# Designing a nanobody against SdhE

The target is the FAD assembly factor SdhE from Spongiibacteraceae.

Target sequence: MYTENEIKRIYWGCRRGMLELDLVMVPFFEQRFRQLAERDQQRFVRLLECEDTQLFQWFLGKEQPEDADLAAIVEAINAFSKGTAP

Starting nanobody sequence, numbered sequentially rather than by an antibody scheme: QVQLQESGGGLVQAGGSLRLSCAASGRTFIIASMGWFRQAPGKEREFVAAVGRSGGRTYYADSVKGRFTISRDNAKNTVFLQMNSLKPEDTAVYYCAGFFLGSGVRVTSRADYWGKGTQVTVSS

Predicted starting complex, target first:
Amino acid sequence: MYTENEIKRIYWGCRRGMLELDLVMVPFFEQRFRQLAERDQQRFVRLLECEDTQLFQWFLGKEQPEDADLAAIVEAINAFSKGTAP
Amino acid sequence: QVQLQESGGGLVQAGGSLRLSCAASGRTFIIASMGWFRQAPGKEREFVAAVGRSGGRTYYADSVKGRFTISRDNAKNTVFLQMNSLKPEDTAVYYCAGFFLGSGVRVTSRADYWGKGTQVTVSS
């Protein structure tokens, strides 16, 4: 689906420079991205296109994405974070 | 594996309008942001405008802000540039550009995918 070079670039896209986002997105990417179904991988990549402040509100649970694909991947990320509570 | 095809260029009088289109084909799911660059004779290629995949944030060079509008039809993998109030200084080859994972425009000529370009000529 994605090439190894593309996966490396996706990884660097997870590193937002905002600690709160990096602590959520990077572990999810490292541990789950390669095992995701193709549809969910594309959802994750689309999520990376969103702005940091919006991502932060979604991961806090203060807002929900209107887009169903983004909502699905945000839910998966939040479930992962609960399961691996730092 | 990604192809970008521009259309809509041509000759127009100063003050006139043109609308450029760019259709993406191939592995289009890997294109995040799309946009336009231009290159006038003897000058370096410069950024014009870009738009994110989700119909999100748009970005414009200062020289075109207020005169050009970028939009995107994700269902057709097509980006449009509406150019109004054209000036002779806008004369250039306009290139469609795509970014694999673009968090917007830092700049410059860092696009990952390029079209062949379409000529826009604005006569005075």

However plausible they seem, all structures and binding effects described here are computed, not measured.

1. The first mutant is A32->V/R57->Q/F100->N. In the starting binder, A32 rests against target E49, R57 forms a salt bridge with target E51, and F100 lies on the target's helical residues E6, R9 and I10. Predicted binding after these changes is far worse than that of the starting design, which remains the current lead. The mutant cannot be placed reliably on the target. Losing both a charge pair and an aromatic surface is a likely cause, although the changes cannot be judged separately.

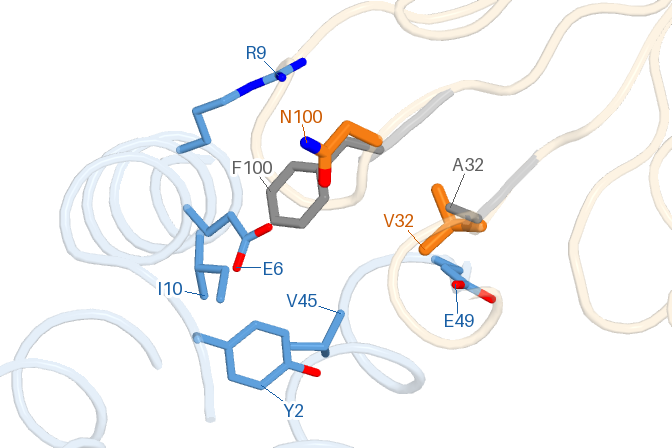
F100->N and A32->V, overlaid on the earlier pose, with old side chains in gray, new ones in orange, and target Y2, E6, R9, I10, V45 and E49 in blue. In every panel, a dashed line is a polar contact in that particular model; the text goes by what most predictions agree on, which may be fewer bonds.

2. R53->S/F100->L again replaces the CDR3 ring on the target helix, along with a CDR2 arginine that touches target R46 and pairs with target E49. Versus the current lead, this mutant is predicted to be much the weaker binder. No dependable binding mode emerges. Leucine preserves hydrophobicity, so the cost may lie in the missing ring, the missing arginine, or both.

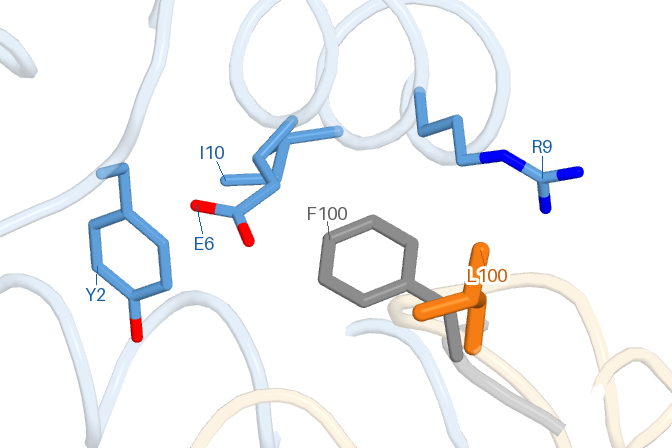
F100->L beside target Y2, E6, R9 and I10.

3. I30->V trims one carbon from a CDR1 side chain that sits against target Y2. Modelled binding of the target improves, and this mutant becomes the current lead. The valine only grazes target Y2 and E6. A smaller residue may let the neighbouring loops settle more comfortably, but the contacts alone do not explain the gain.

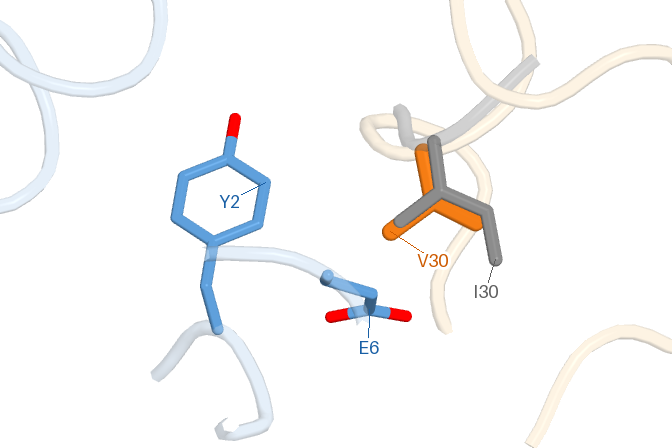
I30->V beside target Y2 and E6.

4. V30->I/R110->E/D112->A restores the isoleucine near target Y2, reverses the charge of binder R110, which has no lasting target contact, and removes the acid that pairs with target R9. With these changes, predicted binding weakens sharply. The complex has no well-defined arrangement. The lost salt bridge and the return to the less favored isoleucine are both plausible contributors.

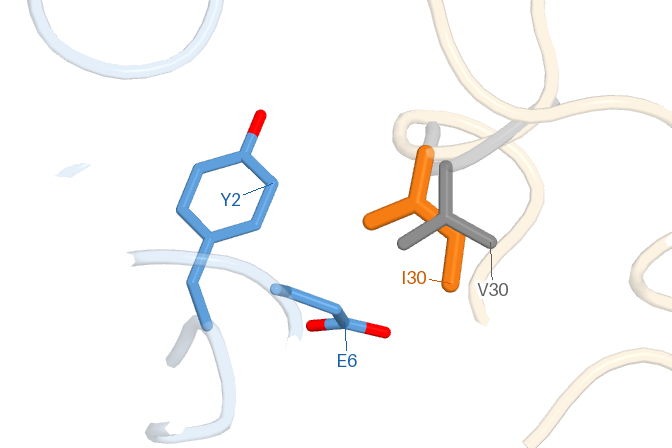
V30->I, overlaid on the earlier pose, with target Y2 and E6.

5. A32->L/G55->L enlarges two small binder residues: A32, which touches target E49, and G55 in CDR2, which has no consistent partner. Binding after these changes is expected to be far worse than that of the current lead. The model finds no convincing placement, perhaps because the loops, as they stand, cannot seat the added bulk.

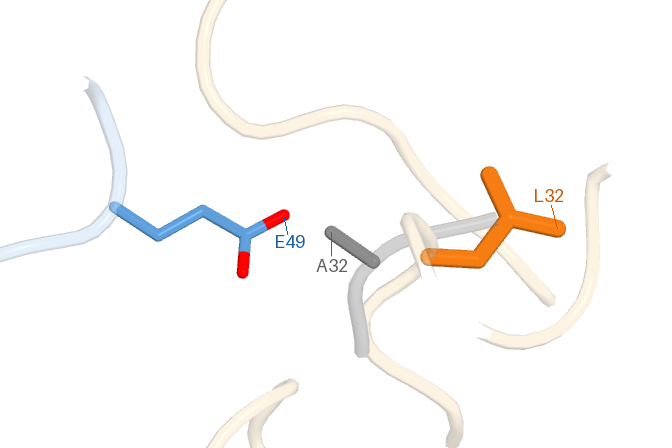
A32->L, overlaid on the earlier pose, with target E49.

6. G52->R puts a long, positive side chain at a CDR2 position that makes no regular contact with the target. Versus the current lead, this mutant is predicted to be about as good a binder, and it is not kept. R52 hydrogen-bonds to the backbone of target E49 and forms a salt bridge with target E51. Binder S54 gains a hydrogen bond to E49, while binder R53 loses its packing against target R46. Arginine suits this acidic patch, but the gains and losses appear to cancel.

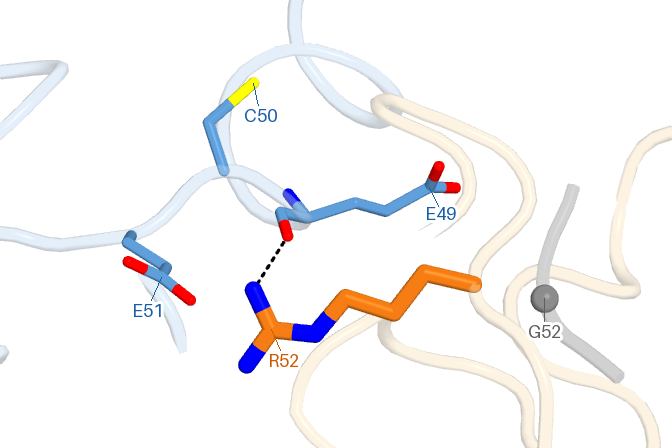
G52->R beside target E49, C50 and E51.

7. V30->R/F100->I alters two binder residues that share a patch of the target: V30 brushes Y2 and E6, and F100 covers Y2, E6, R9 and I10. Computed binding of the target deteriorates severely. The binder's position becomes uncertain. A long, charged residue may crowd this patch, and a beta-branched isoleucine may be a poor substitute for a flat ring.

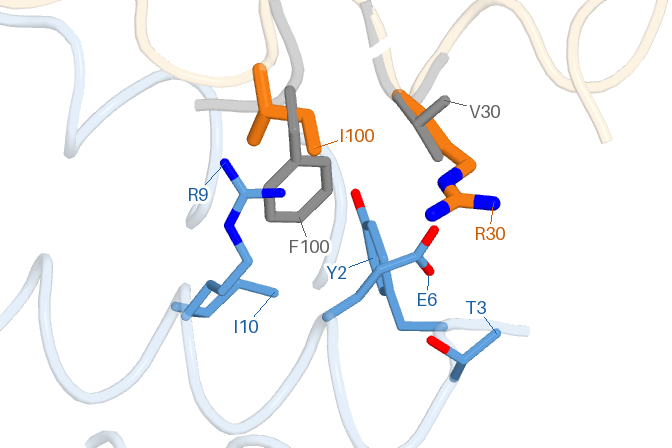
F100->I and V30->R, overlaid on the earlier pose, with target Y2, T3, E6, R9 and I10.

8. V30->I/F100->R changes the same pair, next to target Y2 and the adjoining helix. With these changes, binding is predicted to weaken greatly, and no reliable complex is found. This mutant differs from the starting design only at position 100, which casts suspicion on the arginine. It would probably bring positive charge close to target R9 and cover target I10 poorly.

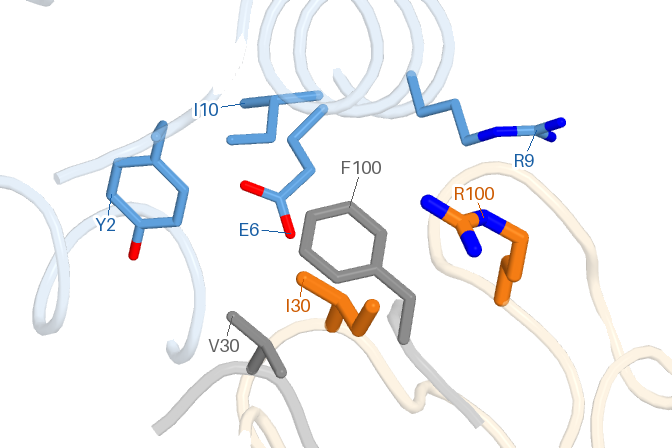
F100->R and V30->I beside target Y2, E6, R9 and I10.

9. A32->L, now on its own, enlarges the alanine that rests on target E49. Modelled binding after this change is far worse than that of the current lead. There is no trustworthy pose to inspect, but this change is evidently enough to cause a loss like that of mutant 5. With the surrounding loops unchanged, leucine probably does not fit against E49.

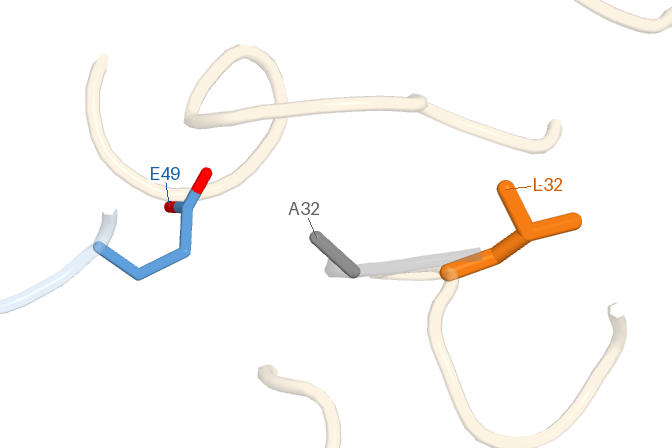
A32->L beside target E49.

10. F29->G/F100->Y/D112->I removes the CDR1 ring that lies on target Y2 and Q42, adds a hydroxyl to the ring on the target helix, and replaces the acid paired with target R9. Versus the current lead, this mutant is expected to be by far the weaker binder. Its orientation on the target is unresolved. Because a packing residue and a salt bridge disappear together, the result says little about tyrosine itself.

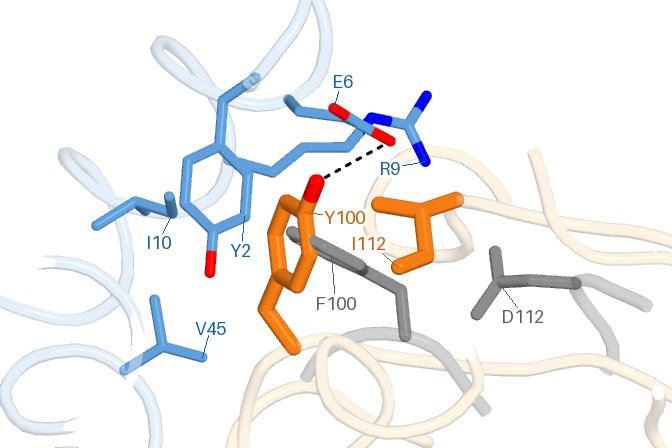
F100->Y and D112->I beside target Y2, E6, R9, I10 and V45.

11. R27->K/F100->L/D112->E keeps each residue's broad chemical class. Binder R27 hydrogen-bonds to the backbone of target M1 and pairs with target E6, while F100 and D112 both meet target R9. Predicted binding of the target deteriorates steeply, leaving no clear binding mode. Charge and hydrophobicity alone seem insufficient, so reach or shape probably matters at one or more of these positions.

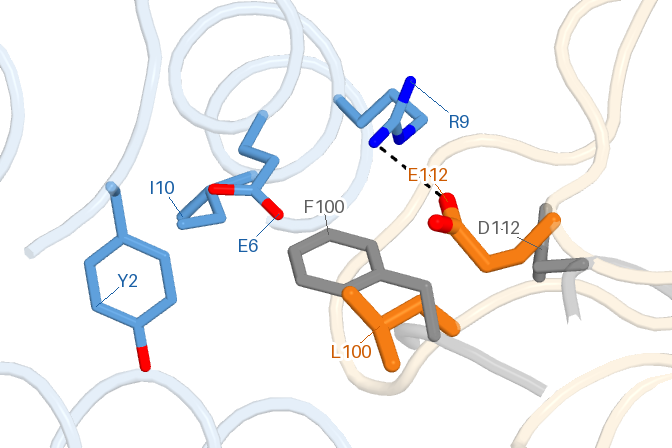
F100->L and D112->E beside target Y2, E6, R9 and I10.

12. F29->K/F100->L replaces both binder rings that touch target Y2, the first also reaching target Q42 and the second target E6, R9 and I10. With these changes, computed binding weakens drastically. The model cannot settle on a complex. The two rings plausibly form a shared nonpolar surface that lysine and leucine do not reproduce.

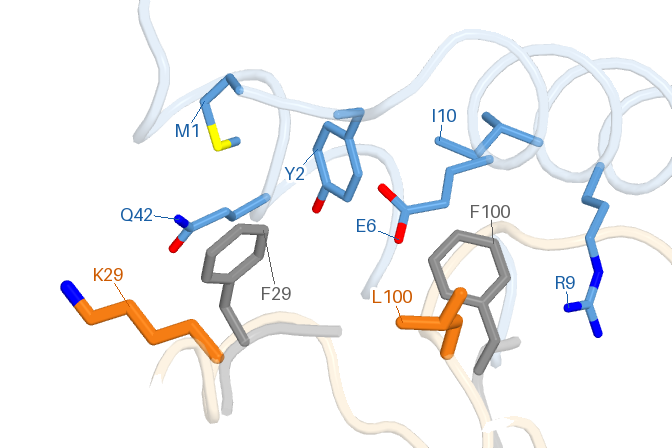
F100->L and F29->K, overlaid on the earlier pose, with target M1, Y2, E6, R9, I10 and Q42.

13. A32->L/G52->R/G55->L combines mutants 5 and 6. In the current lead, A32 touches target E49 and neither glycine has a steady partner. Predicted binding after these changes is better than that of the current lead, and all three are carried forward. L32 lies against target V45 and E49. R52 rests on E49, hydrogen-bonds to its backbone and pairs with target E51, while L55 skims target C50, Q54, W58 and L70. Binder S33 and R53 gain hydrogen bonds to E49, although R53 gives up its salt bridge there. Only R52 separates this mutant from mutant 5, so the arginine probably holds the loops in an arrangement that accommodates the leucines. The effects of separate changes need not add up.

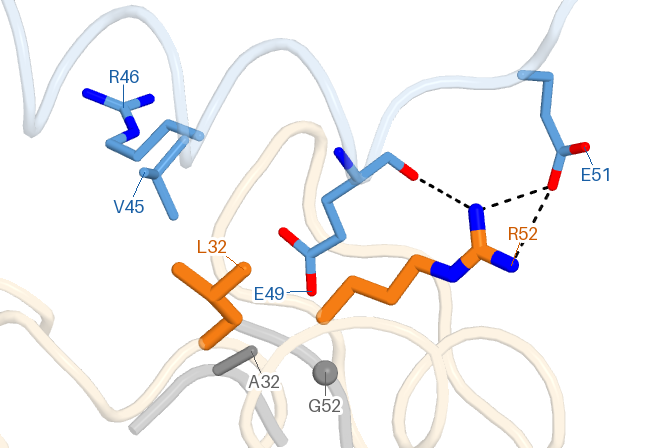
A32->L and G52->R beside target V45, R46, E49 and E51.

14. G104->S/R110->D changes two CDR3 residues, neither in sustained contact with the target. Versus the current lead, this mutant is predicted to be the stronger binder, and it takes over as lead. The new residues also stay clear of the target, but binder L55 now packs against target C50, and binder F100 reaches target V45. An indirect effect on loop shape or overall charge is possible, and neither change can be given the credit alone.

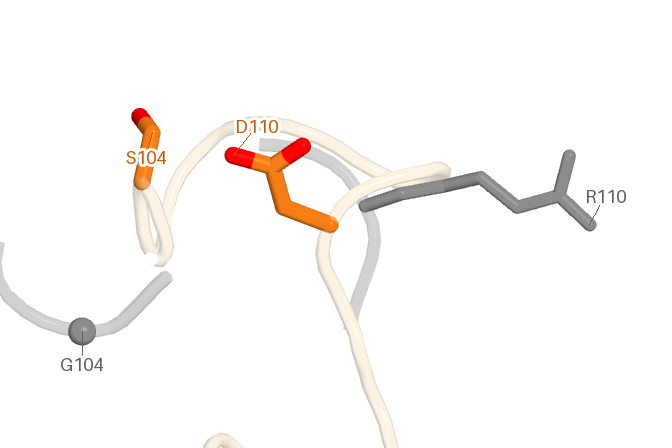
G104->S and R110->D, with the previous binder overlaid on the new pose and no target residue near enough to draw.

15. V30->L/D112->Y enlarges the valine that now sits against target Y2 and replaces the aspartate paired with target R9. Modelled binding of the target deteriorates greatly. L30 contacts target Y2 and E6, and Y112 lies against R9 and hydrogen-bonds to it, but binder F29 loses contact with target M1. A neutral hydrogen bond may not repay the lost salt bridge, and the leucine may displace its neighbour.

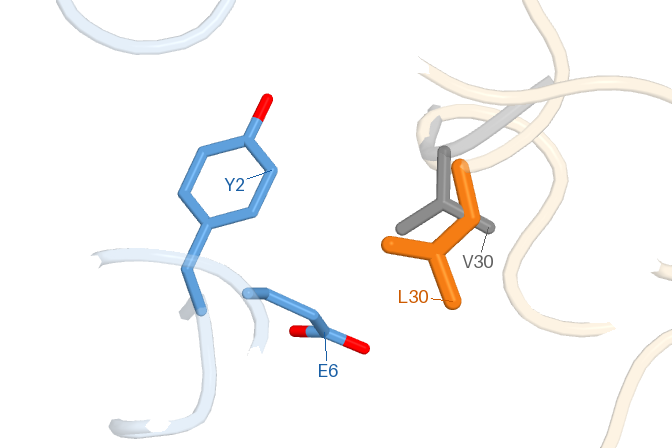
V30->L beside target Y2 and E6.

16. R27->P/L55->I/L101->F changes one residue in each CDR. R27 holds target M1 and E6, L55 lies on target C50 and W58, and L101 nestles among target I10, V45 and L48. With these changes, predicted binding weakens sharply. Neither P27 nor I55 keeps a stable contact. F101 retains the backbone hydrogen bond to target R9 and the contact with L48, but trades I10 and V45 for target G13 and E49. Binder R52 and R53 also lose contacts with target E49 and R46. Proline cannot replace arginine's polar bonds, and the reshaped hydrophobic residues probably fit less well.

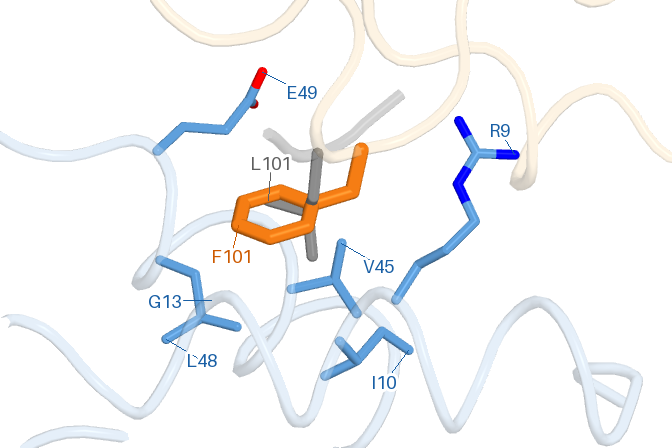
L101->F beside target R9, I10, G13, V45, L48 and E49.

The best design overall is mutant 14, which carries I30->V/A32->L/G52->R/G55->L/G104->S/R110->D. It is predicted to bind far better than the starting design, and its interface is modelled with confidence.

Final sequence: QVQLQESGGGLVQAGGSLRLSCAASGRTFVILSMGWFRQAPGKEREFVAAVRRSLGRTYYADSVKGRFTISRDNAKNTVFLQMNSLKPEDTAVYYCAGFFLGSSVRVTSDADYWGKGTQVTVSS

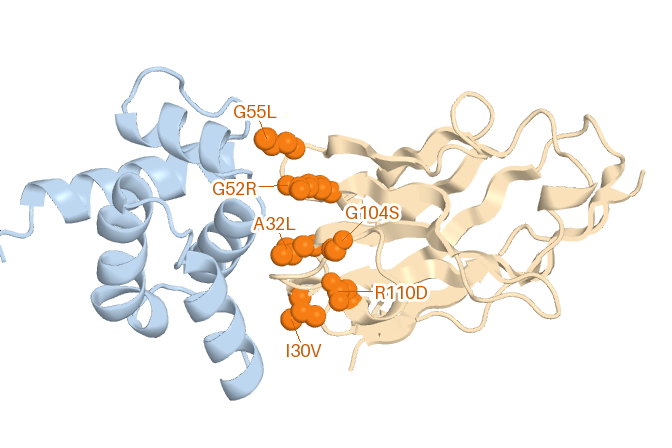
The whole final complex, with the target in pale blue, the binder in pale orange, and side chains that differ from the start as orange spheres.

The predictions favor a binder that engages two regions of SdhE. At the target's N-terminus and adjoining helix, they favor phenylalanines at binder positions 29 and 100 around target Y2, with a compact valine at 30. Binder R27 and D112 supply charges complementary to target E6 and R9, and leucine at 101 spans target I10, V45 and L48.

Around the target's acidic E49 and E51, they favor arginines at binder positions 52, 53 and 57 and hydrogen-bonding serines at 33 and 54. Leucine at 32 adds packing on target V45, and leucine at 55 on target C50 and W58, but this pair is favored only in the company of R52. Binder S104 and D110 appear, as a pair, to help indirectly.

The predictions disfavor leucine at 32 on its own. Every mutant that replaces binder F100, D112, F29 or R27 also fares far worse, even with similar side chains. Those changes always come with others, so their individual costs are uncertain, but the cautious course is to keep these rings and charge pairs intact.